# Reading an antibody interface on a Shewanella integrase domain

The target comes from a Shewanella protein annotated as "integrase domain protein SAM domain protein": MSSLLQQFHDEISLRGYSARTRNAYLYAITQLQHYANQPFDNITDEQLTAYFRYLNLERHHSRATLKLQLNGIHFFYEHVLGRDFTVQLSLPKRGFVA

The starting binder is an antibody Fv: VH: QVQLQQSGAELVKPGASVKLSCKASGYTFTDYYMYWVKQRPGQGLEWIGEIQPSDGYTNFNEKFKSKATLTVDKSSSTAYMQLSSLTSEDSAVYYCTREEIPVYWGQGTLVTVSA VL: DIQMTQSPASLSVSVGETVTITCRASENIYYALAWYQQKQGKSPQLLVYAVSFLADGVPSRFSGSGSGTQYSLKINSLQSEDFGSYYCQHFRPGGLTFGGGTKLEIK

Predicted complex (target, then binder):
Amino acid sequence: MSSLLQQFHDEISLRGYSARTRNAYLYAITQLQHYANQPFDNITDEQLTAYFRYLNLERHHSRATLKLQLNGIHFFYEHVLGRDFTVQLSLPKRGFVA
Amino acid sequence: QVQLQQSGAELVKPGASVKLSCKASGYTFTDYYMYWVKQRPGQGLEWIGEIQPSDGYTNFNEKFKSKATLTVDKSSSTAYMQLSSLTSEDSAVYYCTREEIPVYWGQGTLVTVSA
Amino acid sequence: DIQMTQSPASLSVSVGETVTITCRASENIYYALAWYQQKQGKSPQLLVYAVSFLADGVPSRFSGSGSGTQYSLKINSLQSEDFGSYYCQHFRPGGLTFGGGTKLEIK
């Protein structure tokens, strides 16, 4: 297992986040890595922005889910990688209901 | 607590259709994909497809595209799967399961297709 | 699509033994793997997610490991309640893929 995922788990635990939050954050990071197919350090801000557009436009995730995943990924980059992360959710409104 | 409550067992004839339900509680229904999974007796698990309850978007395992139809009713937090043109190959337990970790599973619905 | 090859298909062992079950993915799955236990007549229950993180309430005798295309579930000092079927699962946006399963039986 990647030492970065273990560091992430430990950082979440230090803050006393719920198991639900921990699991959602770990899920977000594994899905990002699968999507990007490269080391976390090599994923650019442009690719991160593209990932959230993909989750919104192709995976149809709710705005609440997108915010949760963004928070988890932001937490990972800031607190585990020590890298500034500025990705804005410029997401189109979805105006239809299935 | 998250719960997925599935409808009861079905005994149906070949060529008919059946509609299975999965009622969700304990979480915001529209925040998570609902997955459907097939398990034939004594066999493994097959992913059928998924539906995003927020807008009804679906995606299917190619094997099941012409067999299964997925819908939701947001007001009752219930997901549905309709299986059409039933054959003996469709006799199985069908599970609903919620996307993401931790994954939650319904208790399963047995469908038996018998002449 | 990604295929998951799980082995062994069945295993007959005694209480107290150590068991290892493996899953091989057809391509790198980047830690997007979970393990499930299924008792006869019951739905699958999550044991391990993201390779090595135990679900709540799962005993520490269970452990997961692996990377790339090779992943394992280990059960130390097997208990009578551990008999049943085990499945690995790869998860990604747009689908689930299951291993073929491992039936763990009492010797």

Numbering is sequential along each chain. Binder residues carry VH or VL, and all others belong to the target.

The site centres on a helical face displaying N23, L26, Y27, T30, Q31 and H34, with L5 and H9 alongside. VL and CDR-H3 cover this surface, while CDR-H1 and CDR-H2 meet a helix end and loop running from R59 to S62. Every structure and outcome here is computed, with no affinity measured.

## 1. VH P102S/VL A50H

What happens with serine in CDR-H3 and histidine in CDR-L2? The mutant is a poorer predicted binder, so the start remains the running best. VL A50 only grazes T30, whereas histidine lies against L26, Y27 and T30 and hydrogen-bonds to the Y27 backbone. VH S102 gives up a faint touch on N23. The added contacts do not explain the loss.

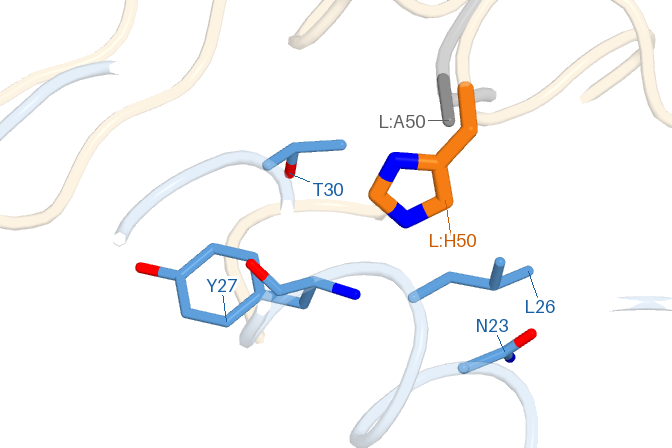
VL A50H beside N23, L26, Y27 and T30, with the old side chain gray, the new one orange and target residues blue. Throughout, dashed lines are the polar contacts of just the one model drawn; the description keeps to bonds found in a majority of the models.

## 2. VH D31S/VL F53N

How do small polar residues fare in CDR-H1 and CDR-L2? They bring a large predicted loss, and the complex cannot be placed reliably. In the running best, VH D31 hydrogen-bonds to S62, and VL F53 covers L5, H9 and L26. Asparagine probably suits that greasy patch poorly, though either change could be responsible.

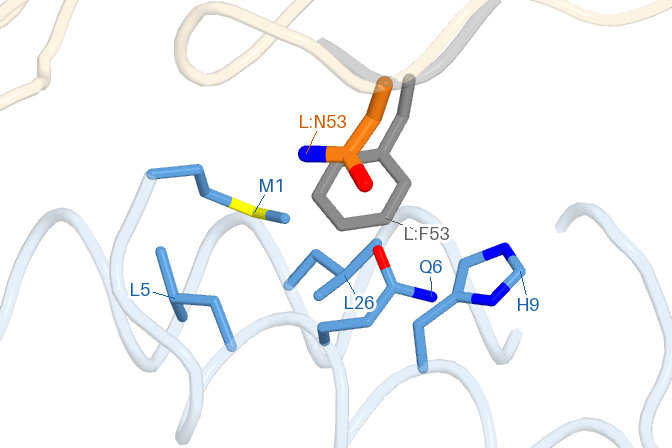
VL F53N laid onto the earlier pose, near L5, Q6, H9 and L26.

## 3. VH P102L/VL P93L

What if a proline in each CDR3 becomes leucine? This is a better predicted binder and becomes the running best. VL position 93 moves from Q31, Y54 and R59 to H34 and Y35. VH L102 makes no lasting contact, but nearby VH E99 and VH E100 gain packing against Y27 and A24, respectively. Removing the prolines may let the loops settle differently, although neither change is tested alone.

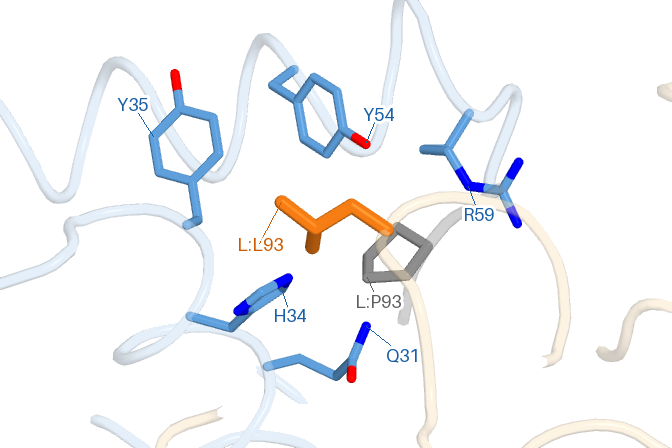
VL P93L among Q31, H34, Y35, Y54 and R59.

## 4. VL A32T/A55L/F91H

What comes of a change in each VL loop? A predicted gain follows, and all three carry forward. VL T32 rests against T30 and H34, where alanine only brushed T30. VL H91 keeps a ring against Y27, and VL L55 just reaches N23. A closer fit to the helix may outweigh lost hydrogen bonds to R22 and Y27, but the credit belongs to the set.

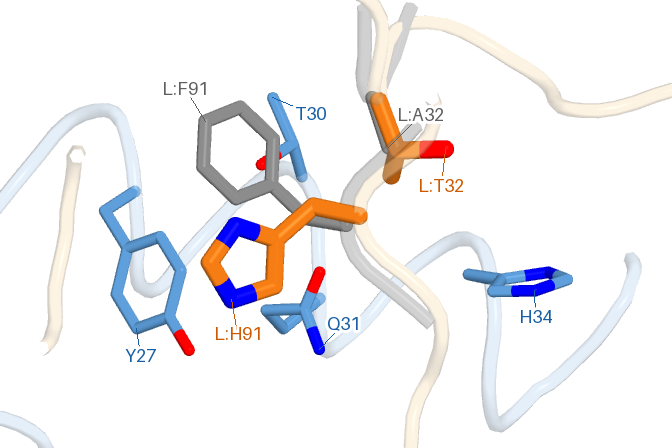
VL F91H/A32T beside Y27, T30, Q31 and H34.

## 5. VH E50Q/E99Y/VL Y30W

Suppose two acids go and a ring grows: what then? The predicted loss is large. VH Q50 lacks the salt bridge to R59, and VH Y99 reaches Q31, H34 and Y54. VL position 30 leaves Q33, H34 and N37 for L5, Q6 and H9. The binder sits differently and sheds contacts with R59, H60 and S62, which the new aromatic contacts apparently cannot repay.

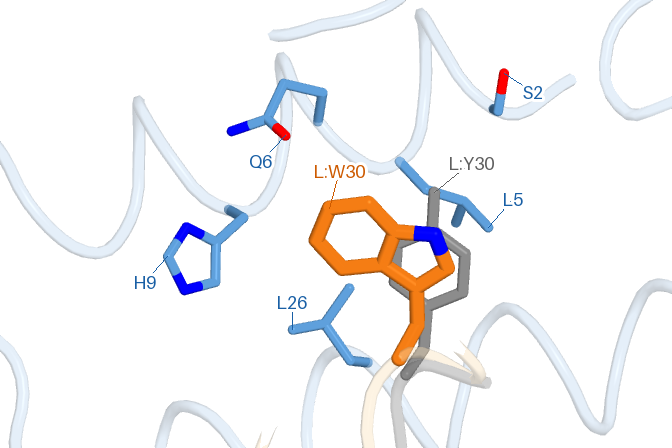
VL Y30W near L5, Q6 and H9, with the old binder laid onto the new pose.

## 6. VH I101P/VL L55Y/G94N

How does proline in CDR-H3 do alongside two larger VL residues? This mutant is a far poorer predicted binder. VH I101 lies against N23 and Y27, while proline merely skims N23. VL Y55 stays marginal, and VL N94 gains contact with R59. Lost packing is a plausible cause, as is backbone strain from adding proline or removing glycine.

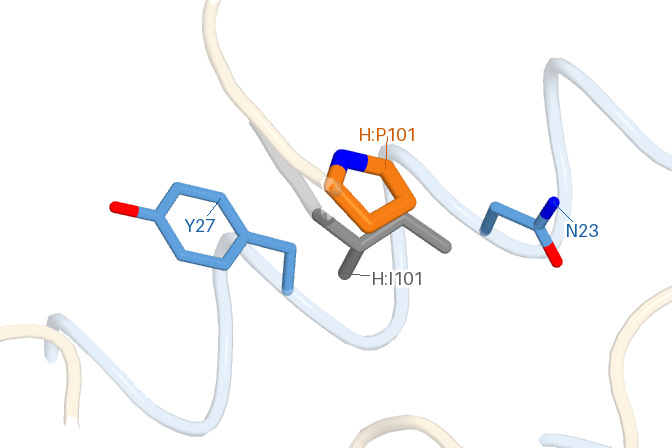
VH I101P beside N23 and Y27.

## 7. VH Y35S/D55T/VL Y31Q

What if two tyrosines and an aspartate give way to neutral polar residues? The result is a large predicted loss, with the binder repositioned. VL Q31 abandons tyrosine's contacts with M1, S2 and L5. VH T55 still touches H60 but without the hydrogen bond, and VH S35 loses a slight contact with Y27. With so much moving, no single cause stands out.

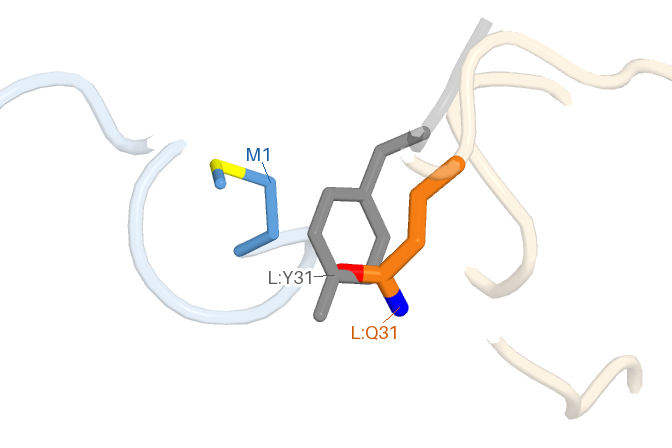
VL Y31Q near M1, with the old binder laid onto the new pose.

## 8. VH D55E/VL Y31F/R92D

What do two conservative changes and a charge reversal produce? They make a far poorer predicted binder. VH E55 keeps a hydrogen bond to H60 and pairs with R94, but no longer lies against H60. VL F31 retains tyrosine's packing without its bond to the S2 backbone. VL D92 touches H34, while that position's backbone bond to Q31 disappears, as does the bond from VH D31 to S62. These modest differences do not clearly explain so large a loss.

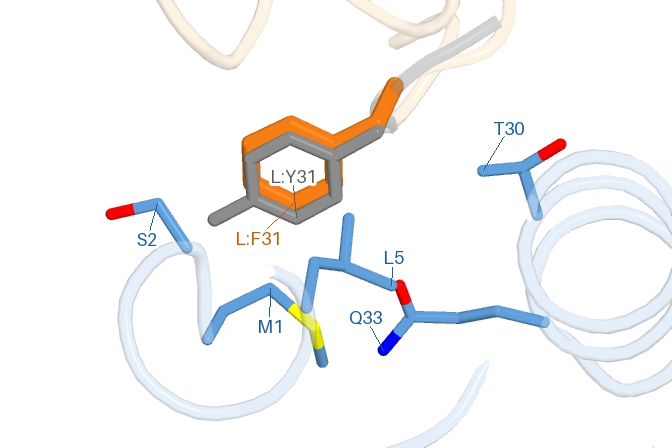
VL Y31F among M1, S2, L5, T30 and Q33.

## 9. VL Y30G

What happens when a tyrosine touching Q33, H34 and N37 becomes glycine? It yields a predicted gain and a new running best. Glycine holds none of those contacts, but VL Y31 gains T30. VL L93 leaves H34 and Y35, reaches Y51 and makes a backbone hydrogen bond to Q31. This change is isolated, so the credit is its own, and a reasonable inference is that removing the ring lets other residues seat better.

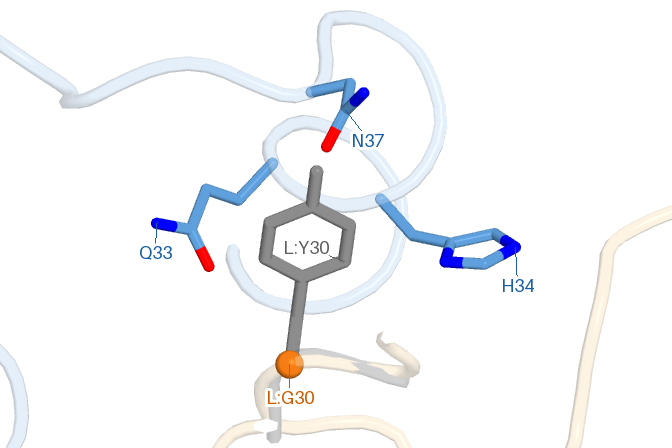
VL Y30G beside Q33, H34 and N37.

## 10. VH G26W

What does tryptophan do at the start of CDR-H1? Predicted binding is essentially unchanged, and the running best stays. Neither residue engages the target consistently, so the added bulk seems to have nothing to act on.

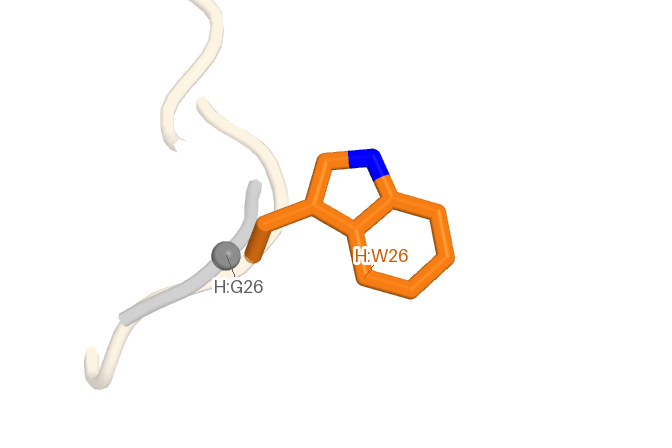
VH G26W, with no target residue close enough to draw.

## 11. VH Y33N/R98K

How about a smaller residue in CDR-H1 and a different base in CDR-H3? A large predicted loss results. VH Y33 lies against R59 and H61 and hydrogen-bonds to both the side chain and backbone of R59; asparagine does none of this. Lysine removes the close approach of VH R98 to the like-charged R20. That should be harmless electrostatically, making the missing tyrosine the likelier cause.

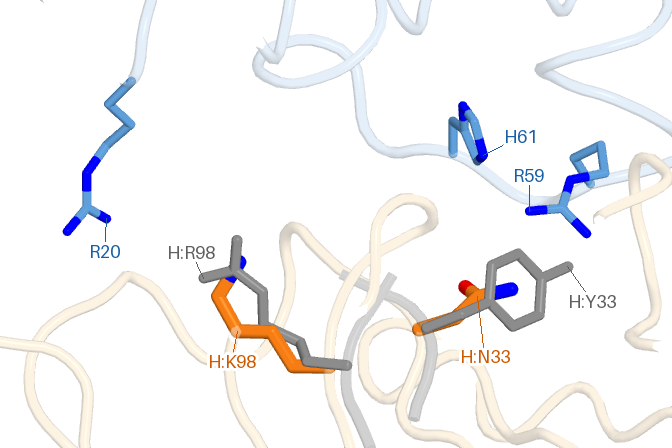
VH Y33N/R98K with R20, R59 and H61.

## 12. VH I101L/VL G30K

What follows from leucine in CDR-H3 and lysine in place of the new glycine? The mutant is a poorer predicted binder. VH L101 preserves contact with N23 and Y27. VL K30 reaches H34 and N37 much as tyrosine did, while VL Y31 loses T30, VL L93 loses L55, and VH Y33 loses a bond to R59. Refilling VL position 30 may undo the seating that glycine allows.

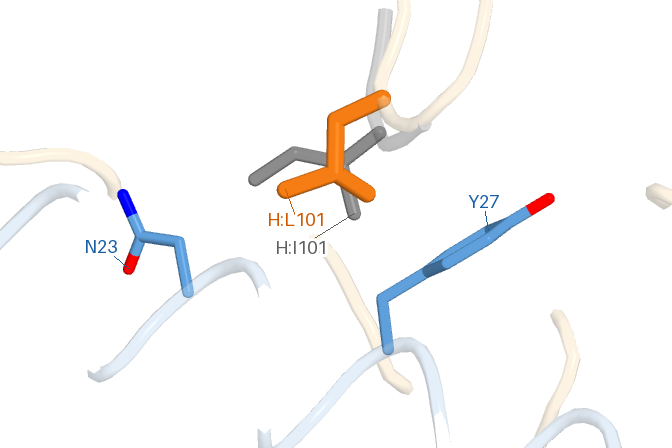
VH I101L beside N23 and Y27.

## 13. VH Y33N/R98Y/Y104R

What if asparagine at VH position 33 comes with an exchange of arginine and tyrosine in CDR-H3? Again the predicted loss is large. VH Y98 touches and hydrogen-bonds to R20, while VH R104 stays clear of the target. VH N33 forfeits R59 and H61, and VH D55 lets go of H60. Better chemistry at R20 seems unable to compensate for a weakened hold on this loop.

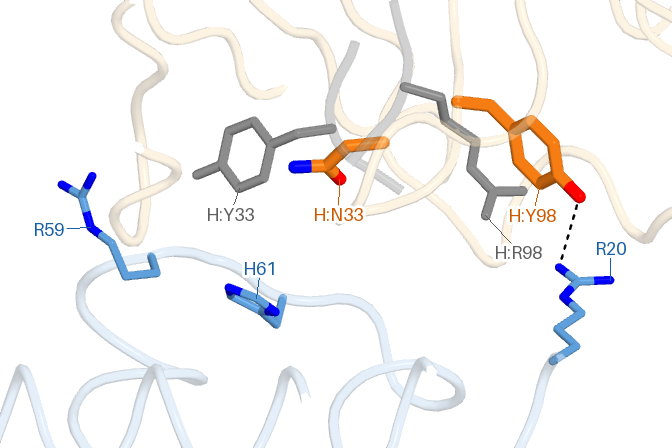
VH Y33N/R98Y with R20, R59 and H61.

## 14. VH I101L/VL T32V/Y49F

How does the interface respond to losing two hydroxyls and swapping isoleucine for leucine? The prediction is about level, and the changes are not kept. All three positions retain their packing partners, although framework residue VL F49 cannot hydrogen-bond to N23. Shape appears to matter more here than the hydroxyls do.

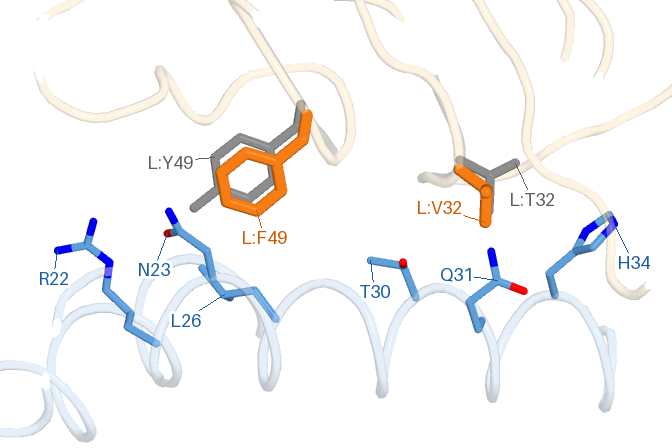
VL T32V/Y49F near N23, L26, T30 and H34.

## 15. VH E50L/VL Y31L/R92S

What happens when two charges and an aromatic ring are replaced? There is no clear predicted gain or loss, so the running best stands. VL L31 still covers L5, T30 and Q33, giving up F40 but adding a backbone bond to Q33. VL S92 only brushes Q31 and H34. VH L50 loses the R59 salt bridge, which therefore looks dispensable, at least in this combination.

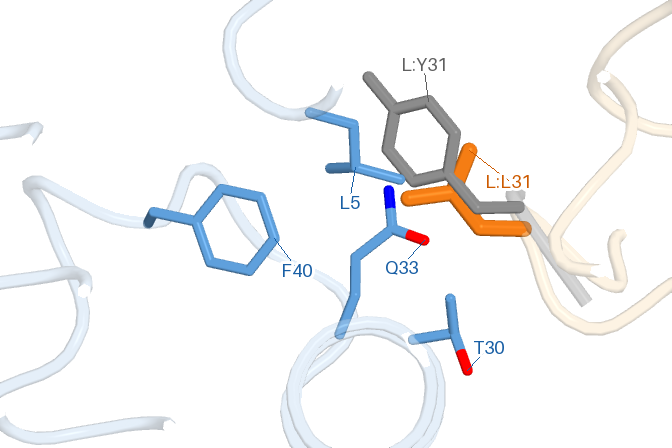
VL Y31L among L5, T30, Q33 and F40.

## 16. VH Y33D/VL L93S

What of an acid near R59, together with serine in CDR-L3? The pair gives a predicted loss. Despite its complementary charge, VH D33 forms no stable contact. VL S93 keeps the backbone bond to Q31 but loses leucine's fit among Q31, Y51, Y54, L55 and R59. Both replacements are probably too short and polar for these surfaces.

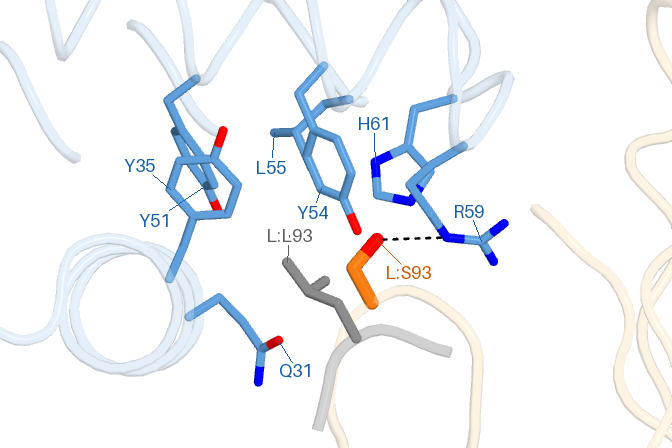
VL L93S near Q31, Y51, Y54, L55 and R59.

## 17. VH Q52M/I101L

How does methionine in CDR-H2 fare with leucine in CDR-H3? Predicted binding stays about the same, and neither is adopted. VH M52 trades glutamine's bond to the H60 backbone for packing across H60 and H61, perhaps an even exchange. VH L101 again keeps N23 and Y27, which supports the suspicion that lysine causes the loss in mutant 12.

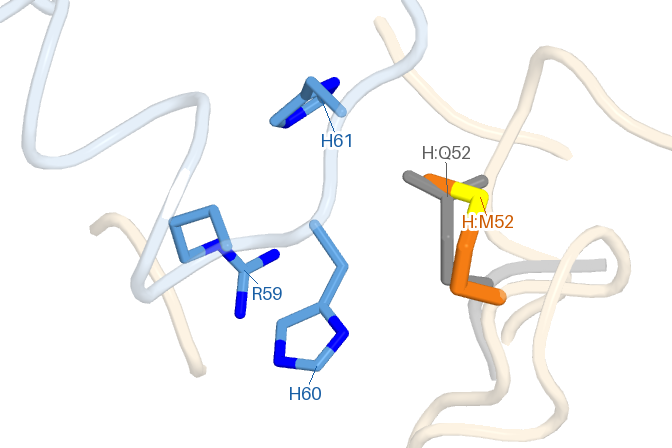
VH Q52M beside R59, H60 and H61.

## 18. VH Y33D/I101S/VL F53D

What if three bulky interface residues become small and polar? This is a far poorer predicted binder, with no dependable arrangement of the complex. In the running best, VH Y33 holds R59 and H61, VH I101 meets N23 and Y27, and VL F53 covers L5, Q6 and H9. Stripping these separate patches together probably removes too much, though their shares cannot be separated.

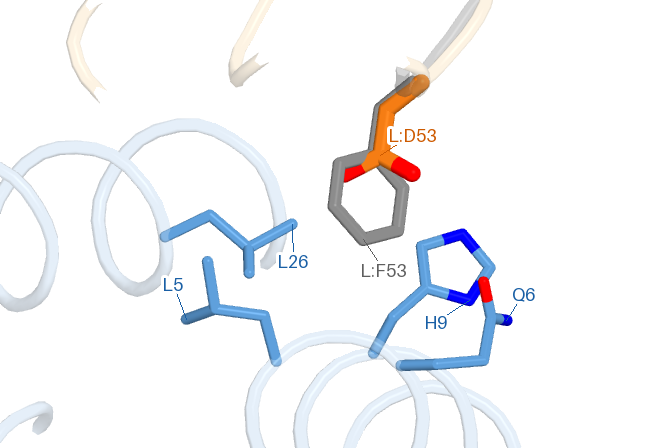
VL F53D laid onto the earlier pose, near L5, Q6, H9 and L26.

## What this target wants

The best design overall is mutant 9, which carries VH P102L and VL Y30G/A32T/A55L/F91H/P93L. It is a far better predicted binder than the start, with a confidently modelled interface.

Its sequence is: VH: QVQLQQSGAELVKPGASVKLSCKASGYTFTDYYMYWVKQRPGQGLEWIGEIQPSDGYTNFNEKFKSKATLTVDKSSSTAYMQLSSLTSEDSAVYYCTREEILVYWGQGTLVTVSA VL: DIQMTQSPASLSVSVGETVTITCRASENIGYTLAWYQQKQGKSPQLLVYAVSFLLDGVPSRFSGSGSGTQYSLKINSLQSEDFGSYYCQHHRLGGLTFGGGTKLEIK

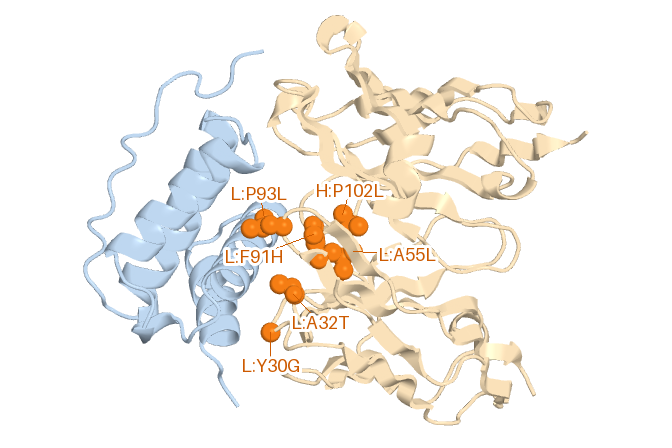
The whole final complex, with the target pale blue, the binder pale orange and side chains that differ from the start as orange spheres.

Along R59 to S62, the predictions favor tyrosine at VH 33, supplying both packing and hydrogen bonds, with aspartates at VH 31 and VH 55 bonding to S62 and H60. Every mutant replacing one of these loses ground, though always with other changes present.

Along the central helix, they favor isoleucine or leucine at VH 101 and a ring at VL 91 against Y27, threonine or valine at VL 32 against T30 and H34, and an aromatic at VL 49 over N23 and L26. On the flanks, they favor leucine at VL 93 among Y51, Y54 and L55, and phenylalanine at VL 53 over L5 and H9.

The predictions disfavor small polar replacements at VH 33, VL 53 and VL 93, and the combinations with proline or serine at VH 101. At VL 30 they prefer glycine to every larger residue tried, which suggests that a side chain's contacts are worth having only when the rest of the interface can still seat well.